The target is a CdiI immunity protein domain-containing protein from Actinomycetes.

Target sequence: MNNALSRFGSDILGKCCWALKYNDGHPNGAWSTGEKLAVALVLDDEEFLTAEDYTIPEAKQRVFGGSWEWRNTNEFDTWLAQLRALLGNNSA

Starting nanobody, numbered sequentially along the chain: EVQLQESGGGLVQAGGSLRLSCAASGRTFSIFSVGWFRQAPGKEREFVAEIFVSSGLTYYADSVKGRFTISRDNAKNTVYLQMNSLKPEDTAVYYCAADLIGSLEFSYWGQGTQVTVSS

Backbone model:
Amino acid sequence: MNNALSRFGSDILGKCCWALKYNDGHPNGAWSTGEKLAVALVLDDEEFLTAEDYTIPEAKQRVFGGSWEWRNTNEFDTWLAQLRALLGNNSA
Amino acid sequence: EVQLQESGGGLVQAGGSLRLSCAASGRTFSIFSVGWFRQAPGKEREFVAEIFVSSGLTYYADSVKGRFTISRDNAKNTVYLQMNSLKPEDTAVYYCAADLIGSLEFSYWGQGTQVTVSS
């Protein structure tokens, strides 16, 4: 298992930080669907997902299925948890 | 560790332009975002702009929107602040700062560069 962030992971982490700092924790509406859903999943933004008419499983399938980044759904869930941990650990 | 050095400050007439540089050295691959801040005498330090290095996303303080542009040159490990249509109230010491690993705070700071805008 590789703990290093890919370019996509670093990009999504940056978007999560942007959302938290500048948009009350919500994705930017101008981002692609996959980017918005990935950010919403990482931030557990259920209001955004509901407003976009996605259940959590549907959002996961859209993000996981639209990329070659993860081998299986367990790896995808691990990736989500990794990003959340990075955001929640602001002691650095 | 990361070290930041600002350059490009100076004296400029109102309406003029200036480009500041923030050169990074050390573990530059760890830089997640770079921000510009400024502090005028007797005032609190003020956010100016931020760029997220991987995505290229930017954010600007309202007071500089449309006049300032933050950008990056990854080959040179340098972030720029292009300042156009400068006003006397832009006079300040400008600092660049880096956030490593998305910590939501800037842990590394440069020493600052003076920008003075005359009437």
């Amino acid at each position: 298992m590789n703990n290093a962030l890919s370019r996509f992971g670093s990009d999504i982490l940056g978007k999560c930080c942007w959302a938290l700092k500048y948009n009350d924790g919500h994705p930017n509406g101008a981002w692609s669907t996959g980017e918005k859903l990935a950010v919403a999943l990482v931030l557990d933004d259920e209001e955004f997902l509901t407003a976009e008419d996605y259940t959590i499983p549907e959002a996961k399938q859209r993000v996981f299925g639209g990329s070659w980044e993860w081998r299986n759904t367990n790896e995808f869930d691990t990736w989500l948890a990794q990003l959340r941990a990075l955001l929640g650990n602001n002691s650095a | 560790e990361v070290q930041l050095q600002e350059s490009g400050g100076g004296l400029v007439q109102a309406g003029g332009s200036l480009r500041l540089s923030c050169a990074a050295s050390g573990r530059t691959f760890s830089i997640f975002s770079v921000g510009w801040f400024r502090q005028a005498p007797g005032k609190e330090r003020e956010f100016v702009a931020e760029i997220f290095v991987s995505s290229g996303l930017t954010y600007y303080a309202d007071s500089v929107k449309g006049r300032f542009t933050i950008s990056r040159d990854n080959a040179k490990n340098t972030v720029y602040l292009q300042m156009n249509s400068l006003k006397p109230e832009d006079t300040a010491v400008y600092y660049c700062a880096a956030d490593l690993i998305g910590s939501l705070e800037f842990s590394y700071w440069g020493q600052g560069t003076q920008v003075t805008v005359s009437s």

All structures and outcomes here are computed predictions, not measurements.

Round 1 tried Ser107Ala in the binder's CDR3, where the serine only grazed target Ala92. Predicted binding was impaired. The variant could not be placed reliably on the target, and such a marginal contact does little to explain why.

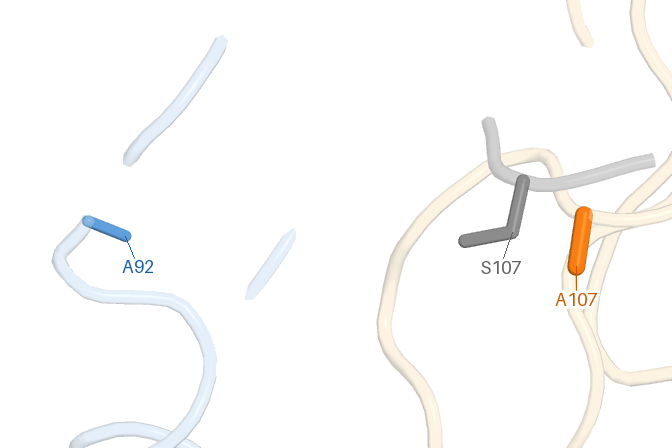
Ser107Ala near target Ala92, with the old side chain in gray, the new one in orange and the target in blue. These views use one predicted model apiece and draw its polar contacts as dashes; the text goes by what most predictions agree on, which may be fewer bonds.

Round 2 made Glu50Arg in CDR2. The glutamate formed a salt bridge with target Lys21 and a hydrogen bond to target Tyr22. The mutation weakened modelled binding and left no dependable complex. Arginine probably replaced an attraction to the lysine with repulsion.

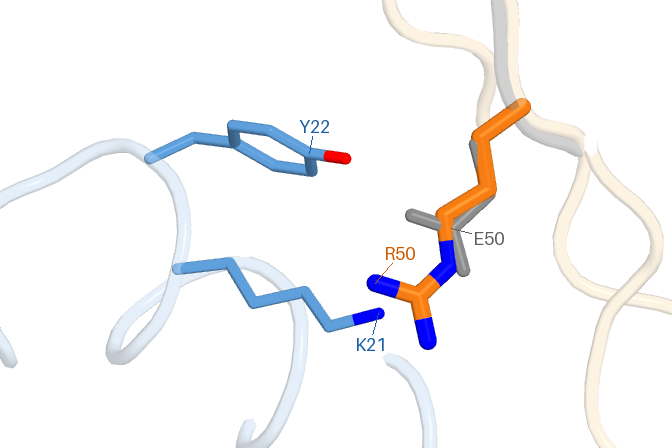
Glu50Arg overlaid on the earlier design's pose, with target Lys21 and Tyr22.

Round 3 evaluated Leu104Tyr, at a CDR3 leucine resting against target Cys17 and Lys21. This binder was predicted to bind more weakly than the working design. Its placement was uncertain, but tyrosine may be too large or rigid for the space leucine filled.

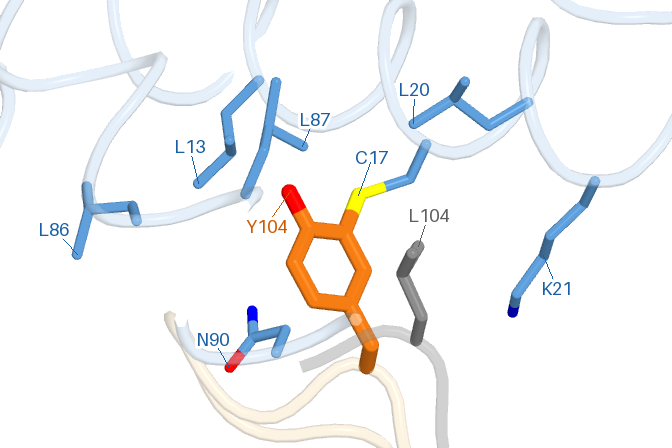
Leu104Tyr among target residues including Cys17, Leu20 and Lys21.

Round 4 brought Phe52Lys to CDR2, where the ring lay against target Gly14, Cys17, Trp18 and Tyr22. The variant was expected to bind less avidly than the working design. No clear binding mode emerged. A flexible, charged chain is probably a poor cover for this largely nonpolar helix face.

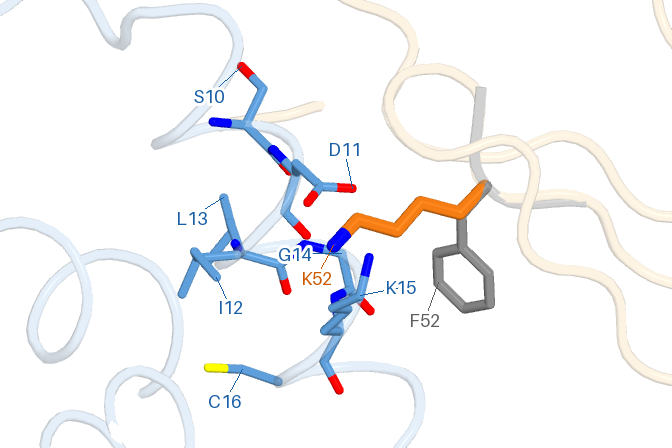
Phe52Lys laid onto the earlier pose, beside target Ser10 through Cys16.

In round 5, Tyr59Phe removed the hydroxyl from a CDR2 tyrosine that leaned on target Tyr22. Computed binding suffered, and the model lost confidence in the complex. The hydroxyl seems to matter, though the original packing contact does not reveal how.

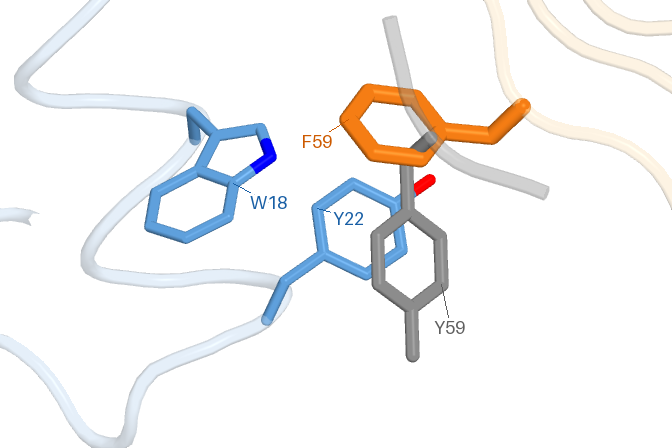
Tyr59Phe with target Trp18 and Tyr22.

Round 6 tested Gly102Phe, at a CDR3 glycine that brushed target Cys17, Leu86 and Leu87. The mutation had essentially no effect on predicted binding and was not kept. Phenylalanine nestled against target Leu13, Cys17, Leu86, Leu87 and Asn90, with a backbone hydrogen bond to Asn90. The added packing may have been offset by the loss of glycine's conformational freedom.

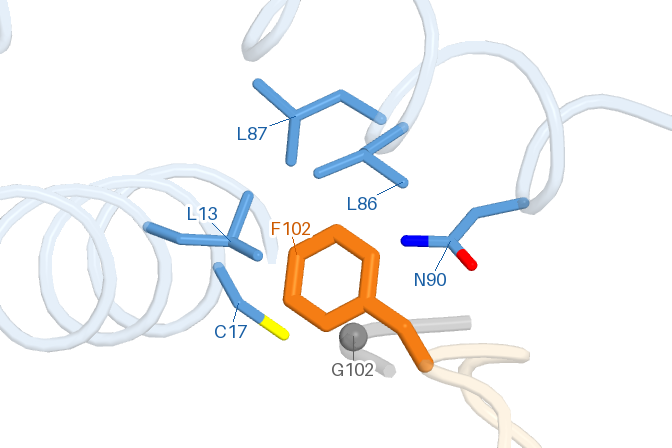
Gly102Phe with target Leu13, Cys17, Leu86, Leu87 and Asn90.

Round 7 evaluated Gly102Lys at the same lightly engaged glycine. This binder was modelled as binding more weakly than the working design, with no well-defined pose. Since phenylalanine was tolerated, charge near the target's leucines is a likelier problem than bulk.

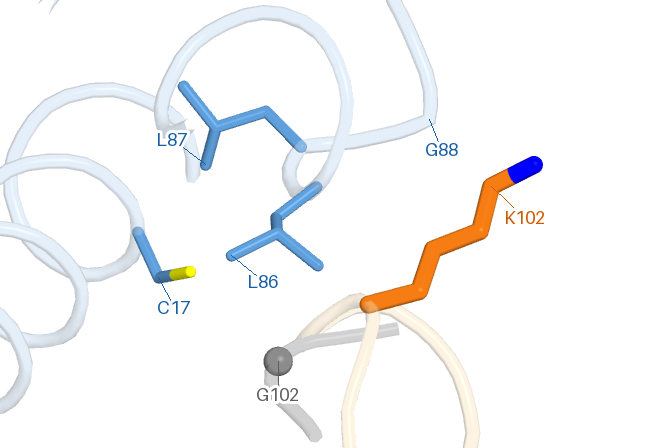
Gly102Lys with target Cys17, Leu86, Leu87 and Gly88.

Round 8 made Ile101Arg in CDR3, where isoleucine just reached target Leu86. The variant was expected to bind less avidly than the working design. Its contacts could not be assigned reliably, but a long, charged side chain may sit poorly by that leucine or disturb the loop.

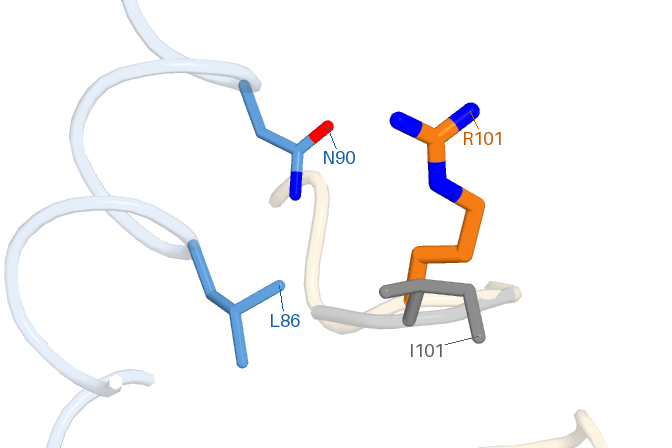
Ile101Arg near target Leu86 and Asn90.

Round 9 tried Ser55Tyr, at a CDR2 serine tucked against target Asp11. Binding was impaired in the prediction, and the docking became uncertain. There may be too little room for a ring so close to the helix.

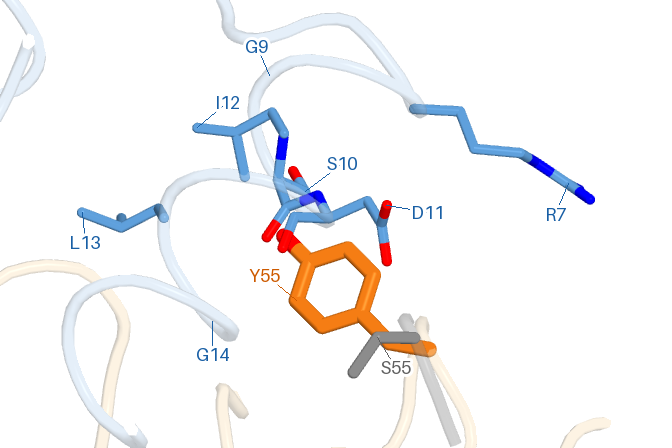
Ser55Tyr superimposed on the earlier pose, with target residues including Arg7, Ser10 and Asp11.

Round 10 introduced Tyr59Arg, replacing the binder ring that met target Tyr22. The mutation reduced computed binding and gave no trustworthy arrangement. Arginine presumably could not reproduce the fit between the tyrosines.

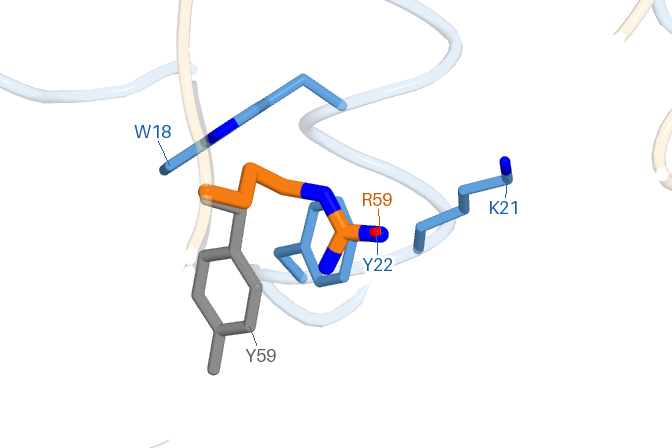
Tyr59Arg overlaid on the earlier pose, with target Trp18, Lys21 and Tyr22.

Round 11 evaluated Ile101Leu, at the isoleucine skimming target Leu86. This binder was predicted to bind about as strongly as the working design, which stayed unchanged. Leucine made the same glancing contact. Taken with the arginine result, this suggests that nonpolar character matters more here than exact branching.

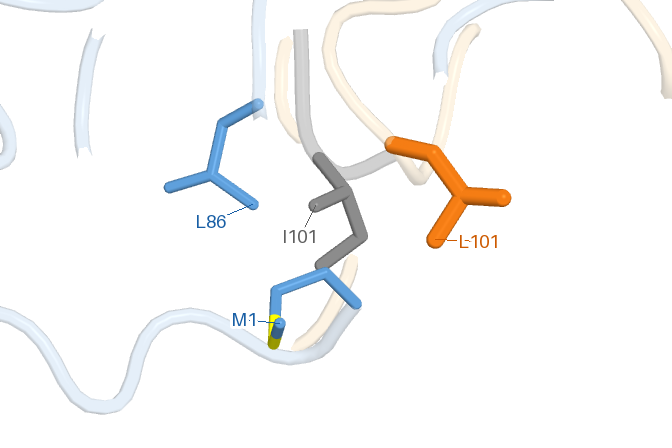
Ile101Leu with target Met1 and Leu86.

Round 12 made Glu105Leu in CDR3, where glutamate had only faint contact with target Ala92. The variant was expected to bind less avidly than the working design, and its pose was unresolved. The contacts offer no explanation, although a greasy side chain may be unwelcome at this edge of the interface.

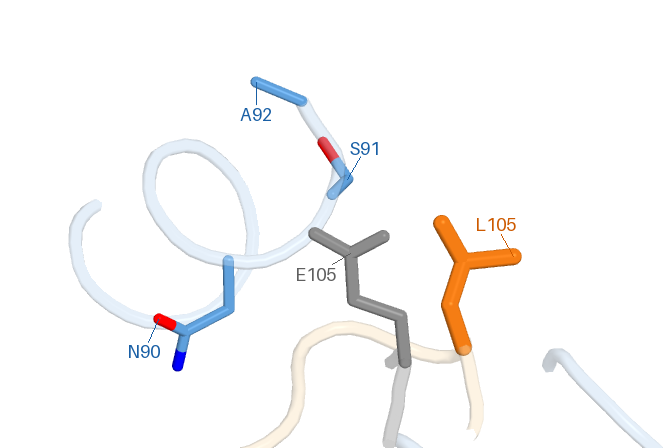
Glu105Leu near target Asn90, Ser91 and Ala92.

Round 13 tested Phe52Leu, at the ring covering target Gly14, Cys17, Trp18 and Tyr22. Modelled binding was impaired, with no convincing complex. As both leucine and lysine fell short, the site appears to need a broad aromatic surface, beyond simple hydrophobicity.

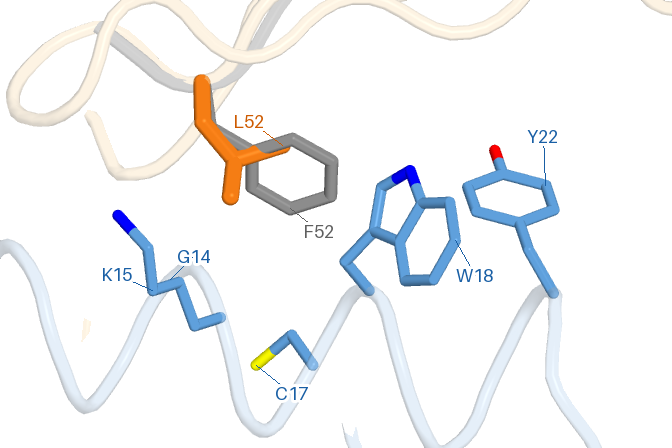
Phe52Leu laid onto the earlier pose, with target Gly14, Lys15, Cys17, Trp18 and Tyr22.

Round 14 put Tyr59Ile at the binder position adjoining target Tyr22. The mutation weakened predicted binding and left the orientation in doubt. With phenylalanine and arginine also faring worse, the position may depend on tyrosine's combination of ring and hydroxyl.

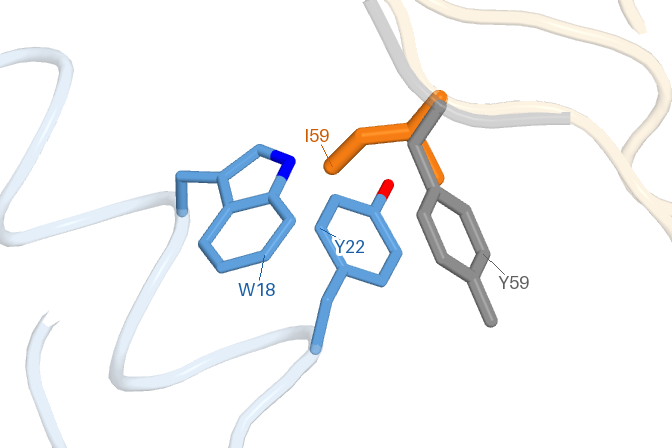
Tyr59Ile superimposed on the earlier pose, with target Trp18 and Tyr22.

Round 15 evaluated Phe32Gln in CDR1, where the ring pressed against target Leu13, Gly14 and Cys17. This binder was predicted to bind more strongly than the working design, and replaced it.

Glutamine still touched target Gly14 and Cys17 but gave up Leu13. Elsewhere, binder Asp99 gained a salt bridge with target Lys21, binder Ile101 made a backbone hydrogen bond to target Asn90, and binder Ser103 settled against that asparagine. Binder Phe52 lost contact with target Cys17. A slimmer, more flexible residue at position 32 may have let CDR3 seat better, so that the benefit arose away from the mutation itself.

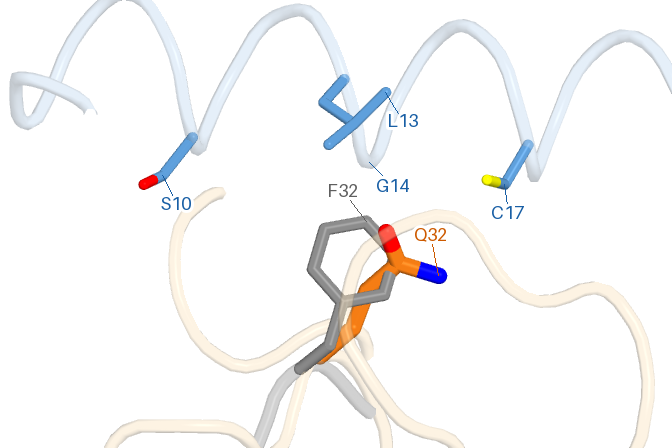
Phe32Gln with target Ser10, Leu13, Gly14 and Cys17.

Round 16 added Asp99Ser, removing the CDR3 aspartate that now paired with target Lys21. The variant was expected to bind far more avidly than the working design, so Asp99Ser was carried forward alongside Phe32Gln.

Serine made no persistent target contact, and the backbone hydrogen bond between binder Ile101 and target Asn90 disappeared. These losses do not explain the gain. Possibly binder Glu50 already satisfied target Lys21, and a second carboxylate cost more in desolvation and repulsion than it returned.

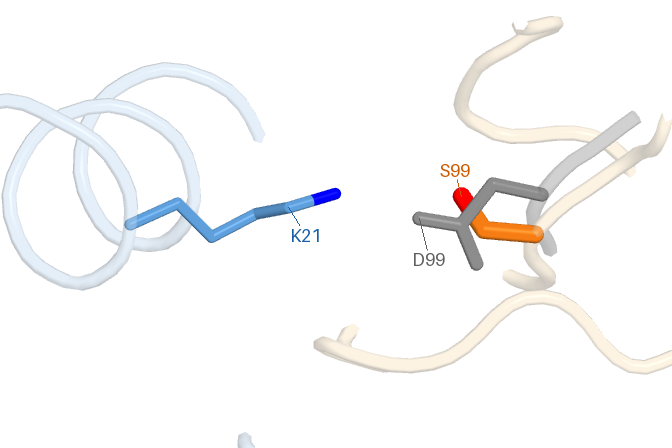
Asp99Ser with target Lys21.

Round 17 tried Glu105His, at the CDR3 glutamate that now lightly touched target Asn90. Predicted binding was roughly preserved, and the mutation was not kept. Histidine hydrogen-bonded to that asparagine, perhaps merely replacing a bond to water. This fits a preference for polar residues here, though leucine was tested in an earlier background.

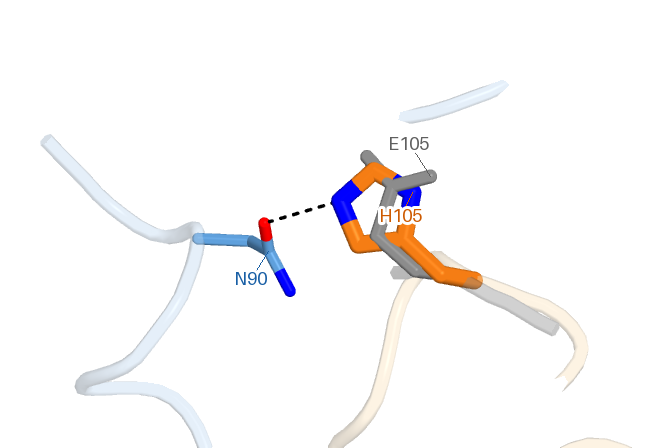
Glu105His with target Asn90.

The best design overall carried Phe32Gln and Asp99Ser. It had a confidently modelled interface and was predicted to bind far better than the starting nanobody.

Final sequence: EVQLQESGGGLVQAGGSLRLSCAASGRTFSIQSVGWFRQAPGKEREFVAEIFVSSGLTYYADSVKGRFTISRDNAKNTVYLQMNSLKPEDTAVYYCAASLIGSLEFSYWGQGTQVTVSS

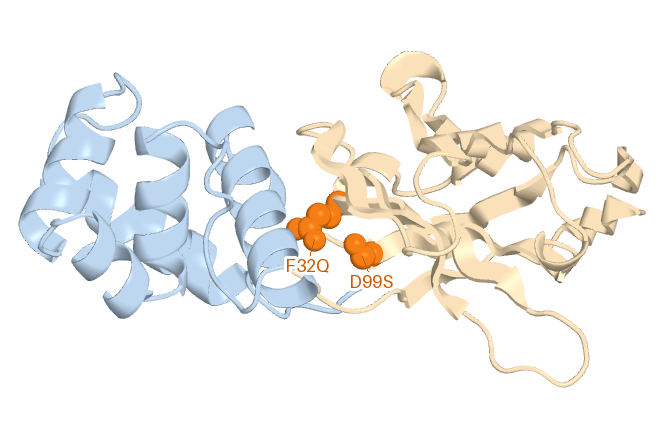
The whole final complex, with the target in pale blue, the binder in pale orange and the side chains changed by Phe32Gln and Asp99Ser as orange spheres.

For this target, the predictions favor a binder whose CDR2 carries much of the interface. That means an acid at position 50 for target Lys21 and Tyr22, an aromatic ring at 52 over target Gly14, Cys17 and Trp18, tyrosine at 59 against target Tyr22, and a small residue at 55 beside target Asp11. Binder Ser54, Leu57 and Thr58 also made contacts, but were never varied.

In CDR3, they favor leucine at 104 against target Cys17, Leu20 and Lys21, a nonpolar residue at 101, a polar one at 105 and serine at 107. Binder Gly102 and Ser103 held the target's tail in the final model, through hydrogen bonds to Gly88 and Asn90 respectively. Glutamine was preferred at binder position 32 and, with that in place, a small neutral serine at 99.

The predictions argue against positive charge at binder positions 50, 52, 59, 101 and 102, and against tyrosine's bulk at 55 and 104. They also caution against judging a mutation by its contacts alone: extra packing at 102 brought no clear benefit, while the largest predicted gain came with the loss of a salt bridge.